# Designing a minibinder against a RelA/SpoT domain

The binder covered a stretch of β-sheet, with its neighboring loops and helices, on a RelA/SpoT domain-containing protein from Pseudomonadota. This surface mixes leucines and aromatic rings with lysines, arginines and some acidic residues.

Target sequence: MKKKELQSILEHFDQTKHDLSIFMHGVHSWFERHEALTAPPLPIVHSVKSRLKNREHLEEKIKRKMMDGVITKDNLFSRITDLAGVRVLHLYQDQFRVINQLIRDKLYIQKDWVLYEVPKAYTWDPESRDFFESLQIPVEIKASHYTSVHYVVRPREDSPFCCEIQV

Starting design, an 80-residue minibinder: RKFKIEGFSSGDDKELEKLEKKLSKLVDKMEKNGDYSPESIREVADLYEKLLDAYAENADWEDPDDKFFVKVQRILKRAQ

Predicted starting complex, target first:
């Protein structure tokens, strides 16, 4: 990839950061302030964190993804779906049932978000695989000893950008 | 050290090692004493979150490939 092409893509990302950040923070606040997730004495959600992908990490990901096809300004947001990320930490596996159902309600009942990719669980543990499959979430087995479920959502069907939610 | 995420600096490695050791000692102490109190579980949760944050800053939210997470998950299961 030529340096000028990469810098053009990065500049395009920089120009869209504001609107992406607004959506990301909306997603973040929805989890962080949801009464069903935050109610005492035992909140389901331990913490919510969010970030925009920094420029260095974006460069690295573009270079990796370029091996699977060309990335340009025009396809950046469809090829790289984790430019905005929200991490929802919960400590117990059974709490995931509530989080998953609230996300599904947001998507399919309230229709406030549009799903961009089929949700996917990553785990190494057979018990966790069976659990996620029982919720009709596809599982990819990884060497990692950390389990996570990824959702990629948009604010509207015609939105140019996404937010990745990791649970 | 069980493994490294590509691109970590030596300073980042030291912070990760420090957090891993502290969390491992806490979990071992809790198991030895049978201490699954809400306060001890909160301390585990806070250290666990700090470790995930450290991984996220260096690996841009890639899943950590560290076997000690199994140990943490076992203590959390016992607290349920």
């Amino acid at each position: 990839m030529k340096k000028k092409e990469l810098q053009s893509i990065l500049e395009h990302f920089d120009q869209t950061k504001h609107d992406l950040s607004i959506f990301m923070h909306g997603v973040h606040s929805w989890f962080e302030r949801h009464e069903a997730l935050t109610a005492p004495p035992l909140p389901i959600v331990h913490s919510v964190k969010s970030r925009l992908k920094n420029r260095e990490h974006l460069e690295e990901k573009i270079k990796r993804k370029m091996m699977d096809g060309v990335i340009t300004k025009d396809n950046l947001f469809s090829r790289i779906t984790d430019l905005a990320g929200v991490r929802v930490l919960h400590l117990y596996q059974d709490q995931f049932r509530v989080i998953n159902q609230l996300i599904r309600d947001k998507l399919y009942i309230q229709k406030d978000w549009v799903l961009y990719e089929v949700p996917k669980a990553y785990t190494w543990d057979p018990e966790s695989r069976d659990f996620f499959e029982s919720l009709q979430i596809p599982v990819e087995i990884k060497a990692s000893h950390y389990t996570s479920v990824h959702y990629v959502v948009r604010p509207r069907e015609d939105s140019p950008f996404c937010c990745e939610i990791q649970v | 050290r069980k493994f490294k995420i590509e691109g970590f600096s030596s300073g980042d490695d030291k912070e990760l090692e420090k957090l891993e050791k502290k969390l491992s000692k806490l979990v071992d102490k809790m198991e030895k004493n049978g201490d699954y109190s809400p306060e001890s579980i909160r301390e585990v949760a806070d250290l666990y979150e700090k470790l995930l944050d450290a991984y996220a800053e260096n690996a841009d939210w890639e899943d950590p490939d560290d076997k000690f997470f199994v140990k943490v998950q076992r203590i959390l299961k016992r607290a349920q």

All structures were predicted, and each effect came from comparing modelled interfaces, not from measurement. Every replacement was made in the binder, starting from the best design so far, called the current lead.

## 1. D66N

Loop residue D66 only grazed target H145. With asparagine there, predicted affinity rose, and this variant became the current lead. N66 stayed just as peripheral, but binder F69 now packed against H145. Removing a charge may have helped the loop settle.

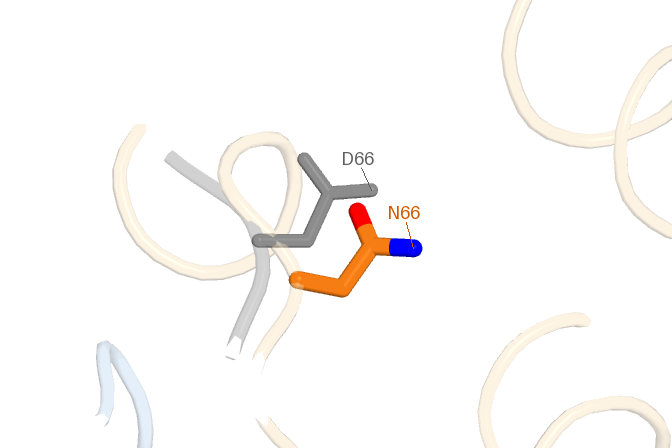
Close-up of D66N, with the old side chain gray and the new one orange; target residues, blue in these views, are too distant to appear here. These views use one predicted model apiece and draw its polar contacts as dashes; the text counts only contacts that most of the models share.

## 2. A56Q and D60E

A56, in helix 2, brushed target H57. Loop residue D60 lay against H57 and formed salt bridges with target R51 and K53. The variant ranked worse and was set aside. Q56 hydrogen-bonded to target R87, but E60 lost R51, and binder E49 lost its salt bridge to target K49. Either replacement could have disturbed the charge pairing.

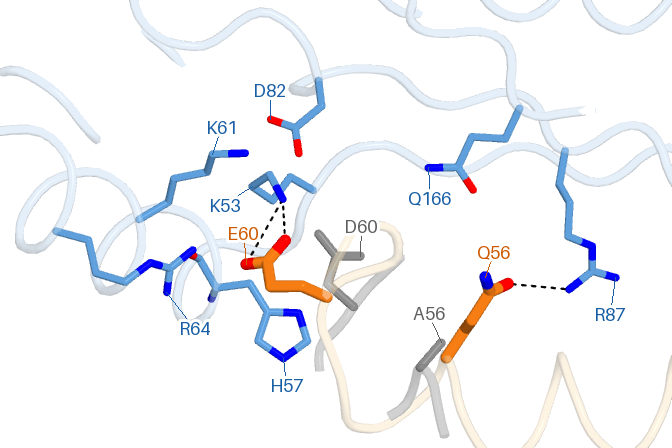
A56Q and D60E, with target K53, H57, K61, R64, D82 and R87.

## 3. S10K and A45M

S10, in helix 1, had no lasting target contact, while A45, in helix 2, packed against target H46 and L91. The pair was computed to be favorable, and both joined D66N in the current lead.

K10 remained off the interface. M45 reached target L89 as well, and binder I41, E49 and L52 gained packing nearby. Methionine's long, flexible side chain plausibly filled out this hydrophobic patch, although its effect was never separated from that of K10.

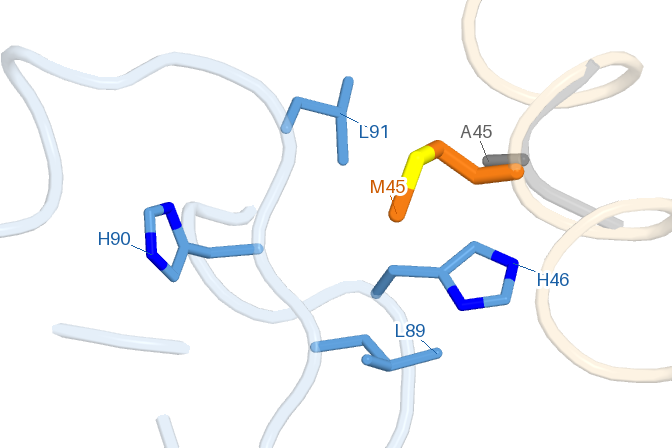
A45M, with target H46, L89, H90 and L91.

## 4. E49S and A56Q

E49, in helix 2, lay across target H46 and L89 and hydrogen-bonded to S47; A56 skimmed target H57. Predicted affinity fell sharply, so neither replacement was kept. S49 hydrogen-bonded to target K49, and Q56 to the backbone of target S50. These bonds apparently could not offset the lost packing and the broken salt bridge between binder D53 and target R87.

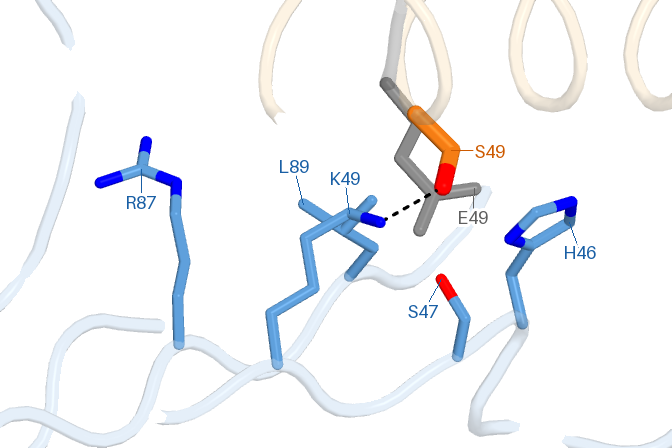
E49S, with target H46, S47, K49, R87 and L89.

## 5. I41H

I41, in helix 2, rested on target L91. The histidine variant was predicted to bind more weakly, and isoleucine stayed. H41 still touched L91 and added a hydrogen bond to target Y92, but binder Q80 lost its packing on that tyrosine. A polar ring may be a poorer partner for leucine than an aliphatic side chain is.

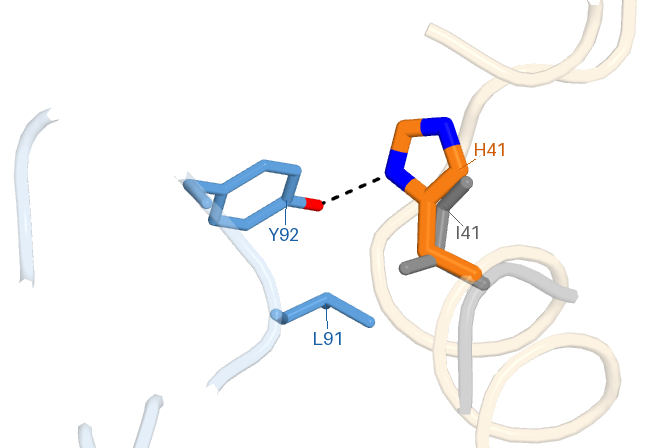
I41H, with target L91 and Y92.

## 6. E49R and Q80G

E49 engaged target H46, S47 and L89, and the C-terminal Q80 leaned on target Y92. This variant ranked below the current lead. R49 preserved the packing but not the hydrogen bond to S47, and G80 hardly reached Y92. Placing a positive charge near target K49 and R87 may have been costly, as may removing the terminal side chain.

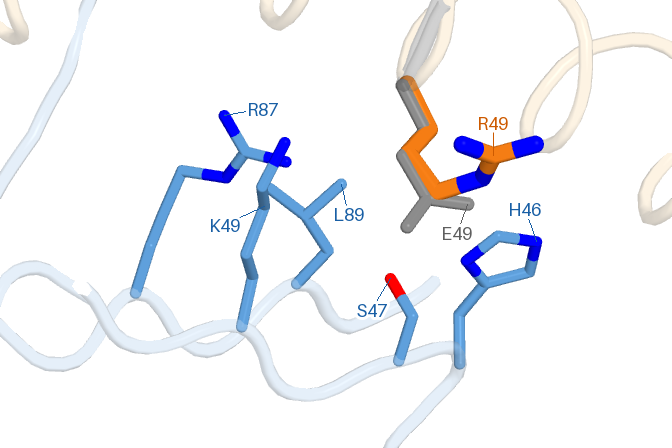
E49R, with target H46, S47, K49, R87 and L89.

## 7. E62R and P64F

In the binder's loop, E62 formed salt bridges with target K53, K61 and R64, and P64 packed on target Y146. Together the replacements were computed to be strongly unfavorable. The binder shifted: R62 lost those salt bridges and lay near the like-charged target K142, hydrogen-bonding to H150, while F64 found no steady partner. Both charge reversal and the loss of proline's rigidity could have contributed.

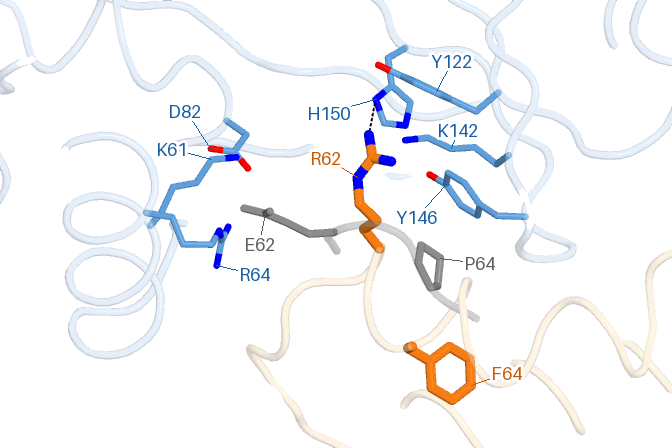
E62R and P64F, with target K61, R64, D82, Y122, K142, Y146 and H150.

## 8. P38L and R42E

In helix 2, P38 touched target L42, and R42 lay against target H46. The variant ranked far worse. Both new side chains made only glancing contact, the binder moved, and its E49 lost target H46, S47 and L89. These positions may help seat the helix, though their roles were not separated.

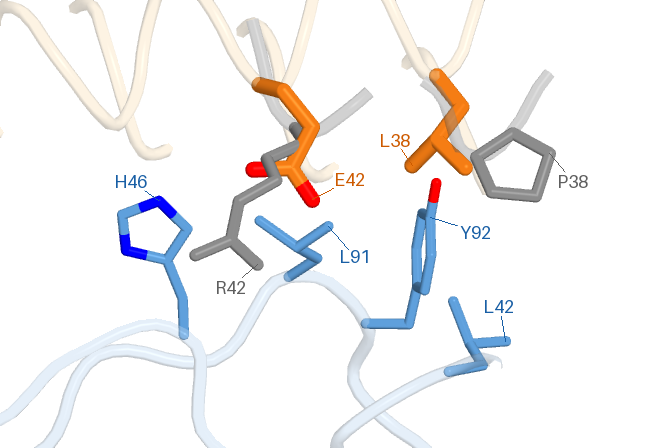
P38L and R42E, with target L42, H46, L91 and Y92.

## 9. E49S

Here serine alone replaced the glutamate that contacted target H46, S47 and L89. Predicted affinity fell, though less than when A56Q accompanied it. S49 hydrogen-bonded to target S47 and K49 but no longer packed on H46 or L89. The binder shifted, and its D53 and D60 lost salt bridges. Glutamate's length probably mattered alongside its polar tip.

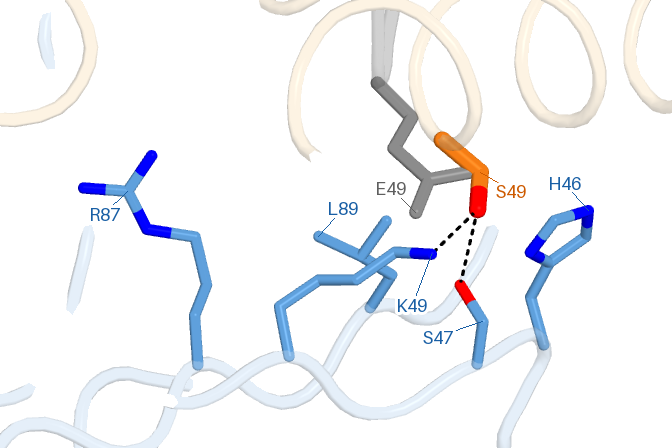
E49S alone, with target H46, S47, K49, R87 and L89.

## 10. Y48N and D53P

In helix 2, Y48 lightly touched target L89 and Y146, while D53 formed salt bridges with target K49 and R87. The variant ranked far below the current lead. It could not be placed reliably on the target, leaving its contacts unknown. Proline removes the charge and tends to disrupt helices, but Y48N may share responsibility.

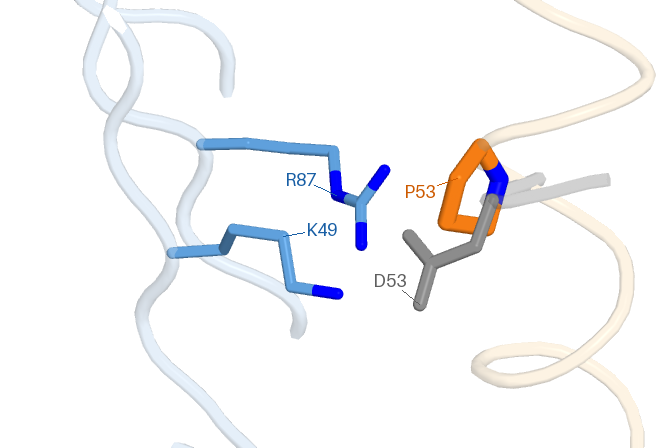
D53P, with the variant overlaid on the earlier design's pose beside target K49 and R87.

## 11. I41T and E49H

I41 packed on target L91, and E49 on target H46 and L89, with a hydrogen bond to S47. Predicted affinity dropped steeply. No convincing binding arrangement emerged, so any explanation is tentative: threonine offers less hydrophobic surface, and histidine lacks glutamate's charge and flexibility.

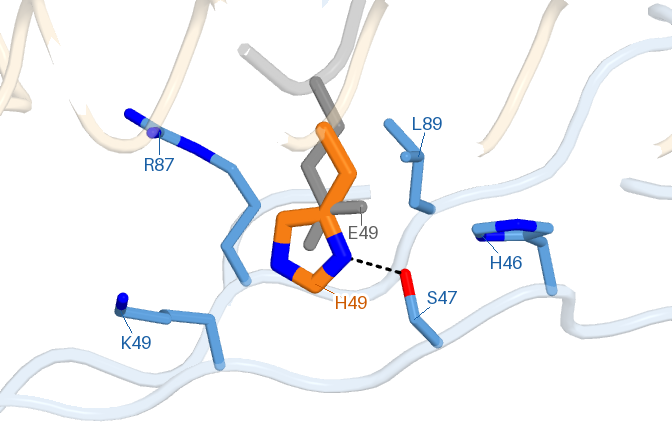
E49H, with target H46, S47, K49, R87 and L89.

## 12. L52A and D53V

L52, in helix 2, packed against target R87 and L89, beside D53 and its salt bridges to target K49 and R87. This variant was predicted to bind much more weakly. It adopted a different orientation, with A52 just skimming target L89 and L91, and V53 against target H46. Losing both bulk and charge probably left little to hold the helix over R87.

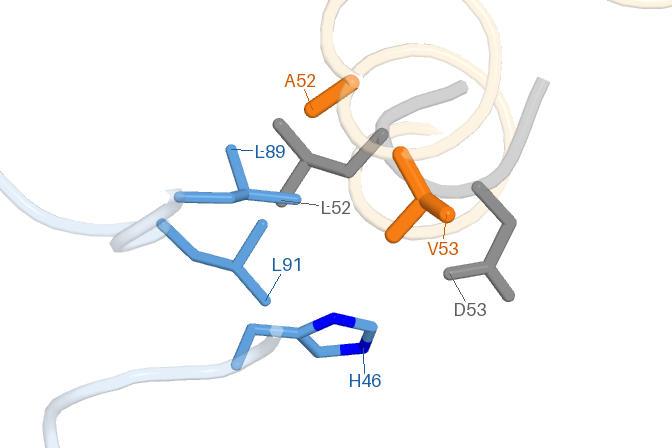
L52A and D53V, with the old binder overlaid on the new pose beside target H46, L89 and L91.

## 13. W61L

Loop residue W61 nestled among target K49, S50, R51, G85, V86, R87 and Q166. Leucine was computed to be highly unfavorable. The binder shifted, L61 merely brushed target Y146, and binder D60 lost its salt bridges. Tryptophan's broad ring, well suited to lying against backbone and long basic side chains, likely anchored the loop.

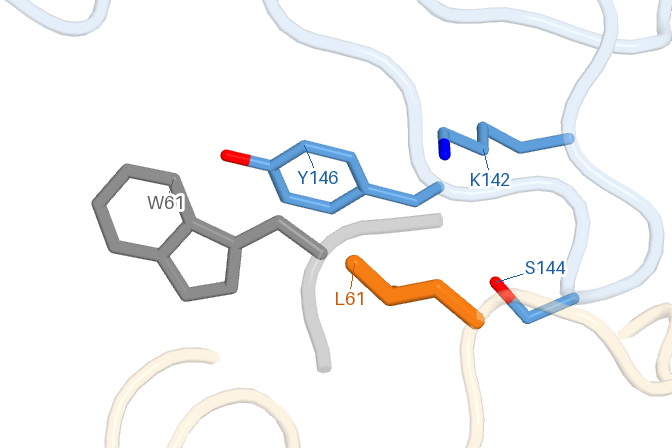
W61L, with the old binder overlaid on the new pose beside target K142, S144 and Y146.

## 14. R42E and D60H

R42 packed on target H46, while D60 paired with target R51 and K53 and touched H57. A large fall in predicted affinity followed. Neither new residue kept a stable contact, and binder W61 lost touch with target S50. Histidine cannot supply aspartate's negative charge, but R42E also appeared in variant 8, so the cost cannot be assigned to D60H alone.

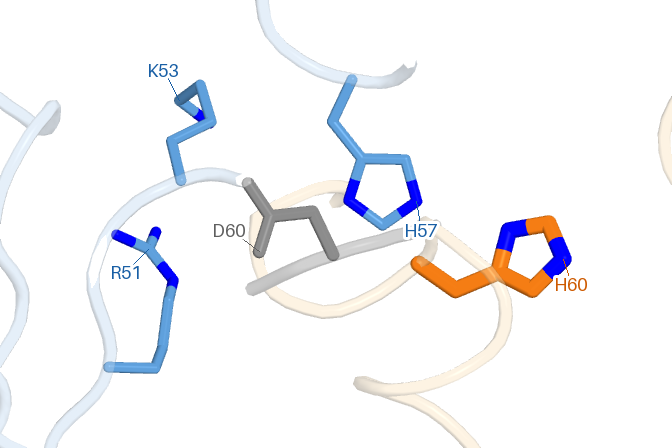
D60H, with target R51, K53 and H57.

## 15. E62D

E62 bridged to target K53, K61 and R64, close to the acidic target D82. Shortening it by one methylene gave a variant that ranked far worse. D62 retained only the K61 salt bridge and sat near both target D82 and E164, while binder D53 and D60 lost R87 and R51, respectively. The right charge seemed insufficient without the right reach.

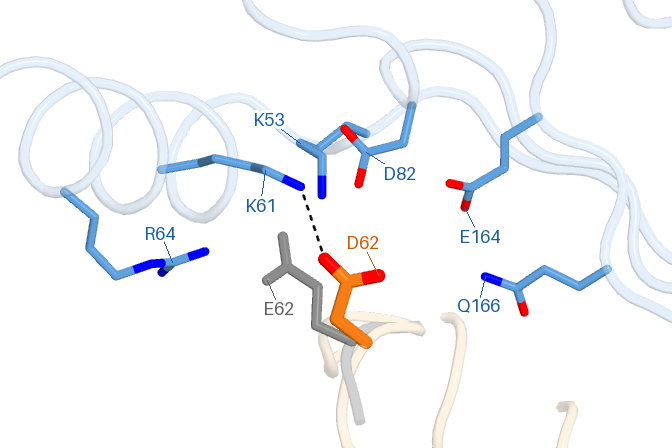
E62D, with target K53, K61, R64, D82, E164 and Q166.

## 16. D46E

Binder D46, in helix 2, hydrogen-bonded to target H46. Lengthening it to glutamate was computed to be very unfavorable. The complex could not be modelled with confidence, so no contacts explain the size of the effect; the hydrogen bond may require the shorter side chain.

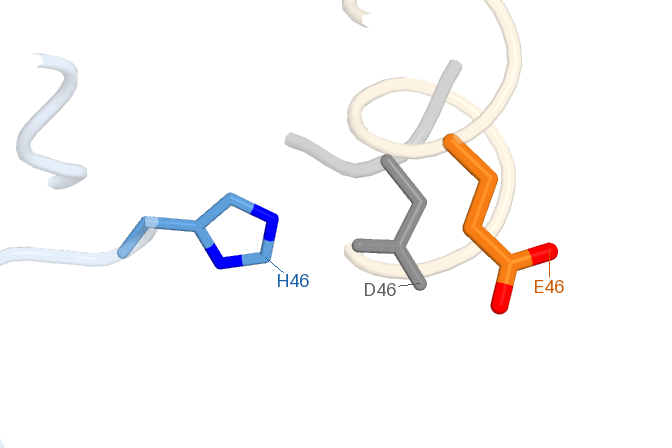
D46E, with target H46.

## What the target wants from a binder

The best design was variant 3, carrying S10K, A45M and D66N. It ranked far better than the start, and its interface was predicted with confidence.

Final sequence: RKFKIEGFSKGDDKELEKLEKKLSKLVDKMEKNGDYSPESIREVMDLYEKLLDAYAENADWEDPDNKFFVKVQRILKRAQ

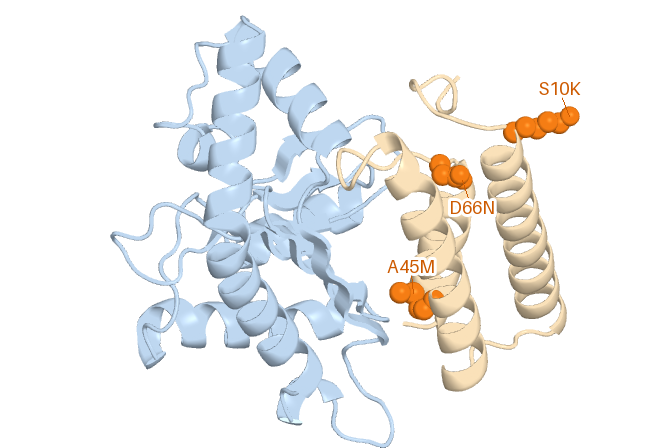
The final complex, with the target pale blue, the binder pale orange and side chains that differ from the start as orange spheres.

Along helix 2, the predictions favored hydrophobic side chains at binder I41, M45 and L52, covering target L89 and L91. Beside these, they favored a short aspartate at 46 against target H46, a glutamate at 49 combining packing with a hydrogen bond to target S47, and an aspartate at 53 facing target K49 and R87.

In the loop, they favored the large aromatic W61 flanked by the acids D60 and E62, which met target R51, K53, K61 and R64. Neutral asparagine was preferred to aspartate at 66. Support for M45, L52, D53 and D60 came from paired replacements and is less direct.

The predictions argued against shrinking W61, removing or reversing the acidic charges facing the basic surface, and trading hydrophobic packing for a new hydrogen bond. Even exchanges between aspartate and glutamate were strongly disfavored at 46 and 62, suggesting that side-chain length matters there.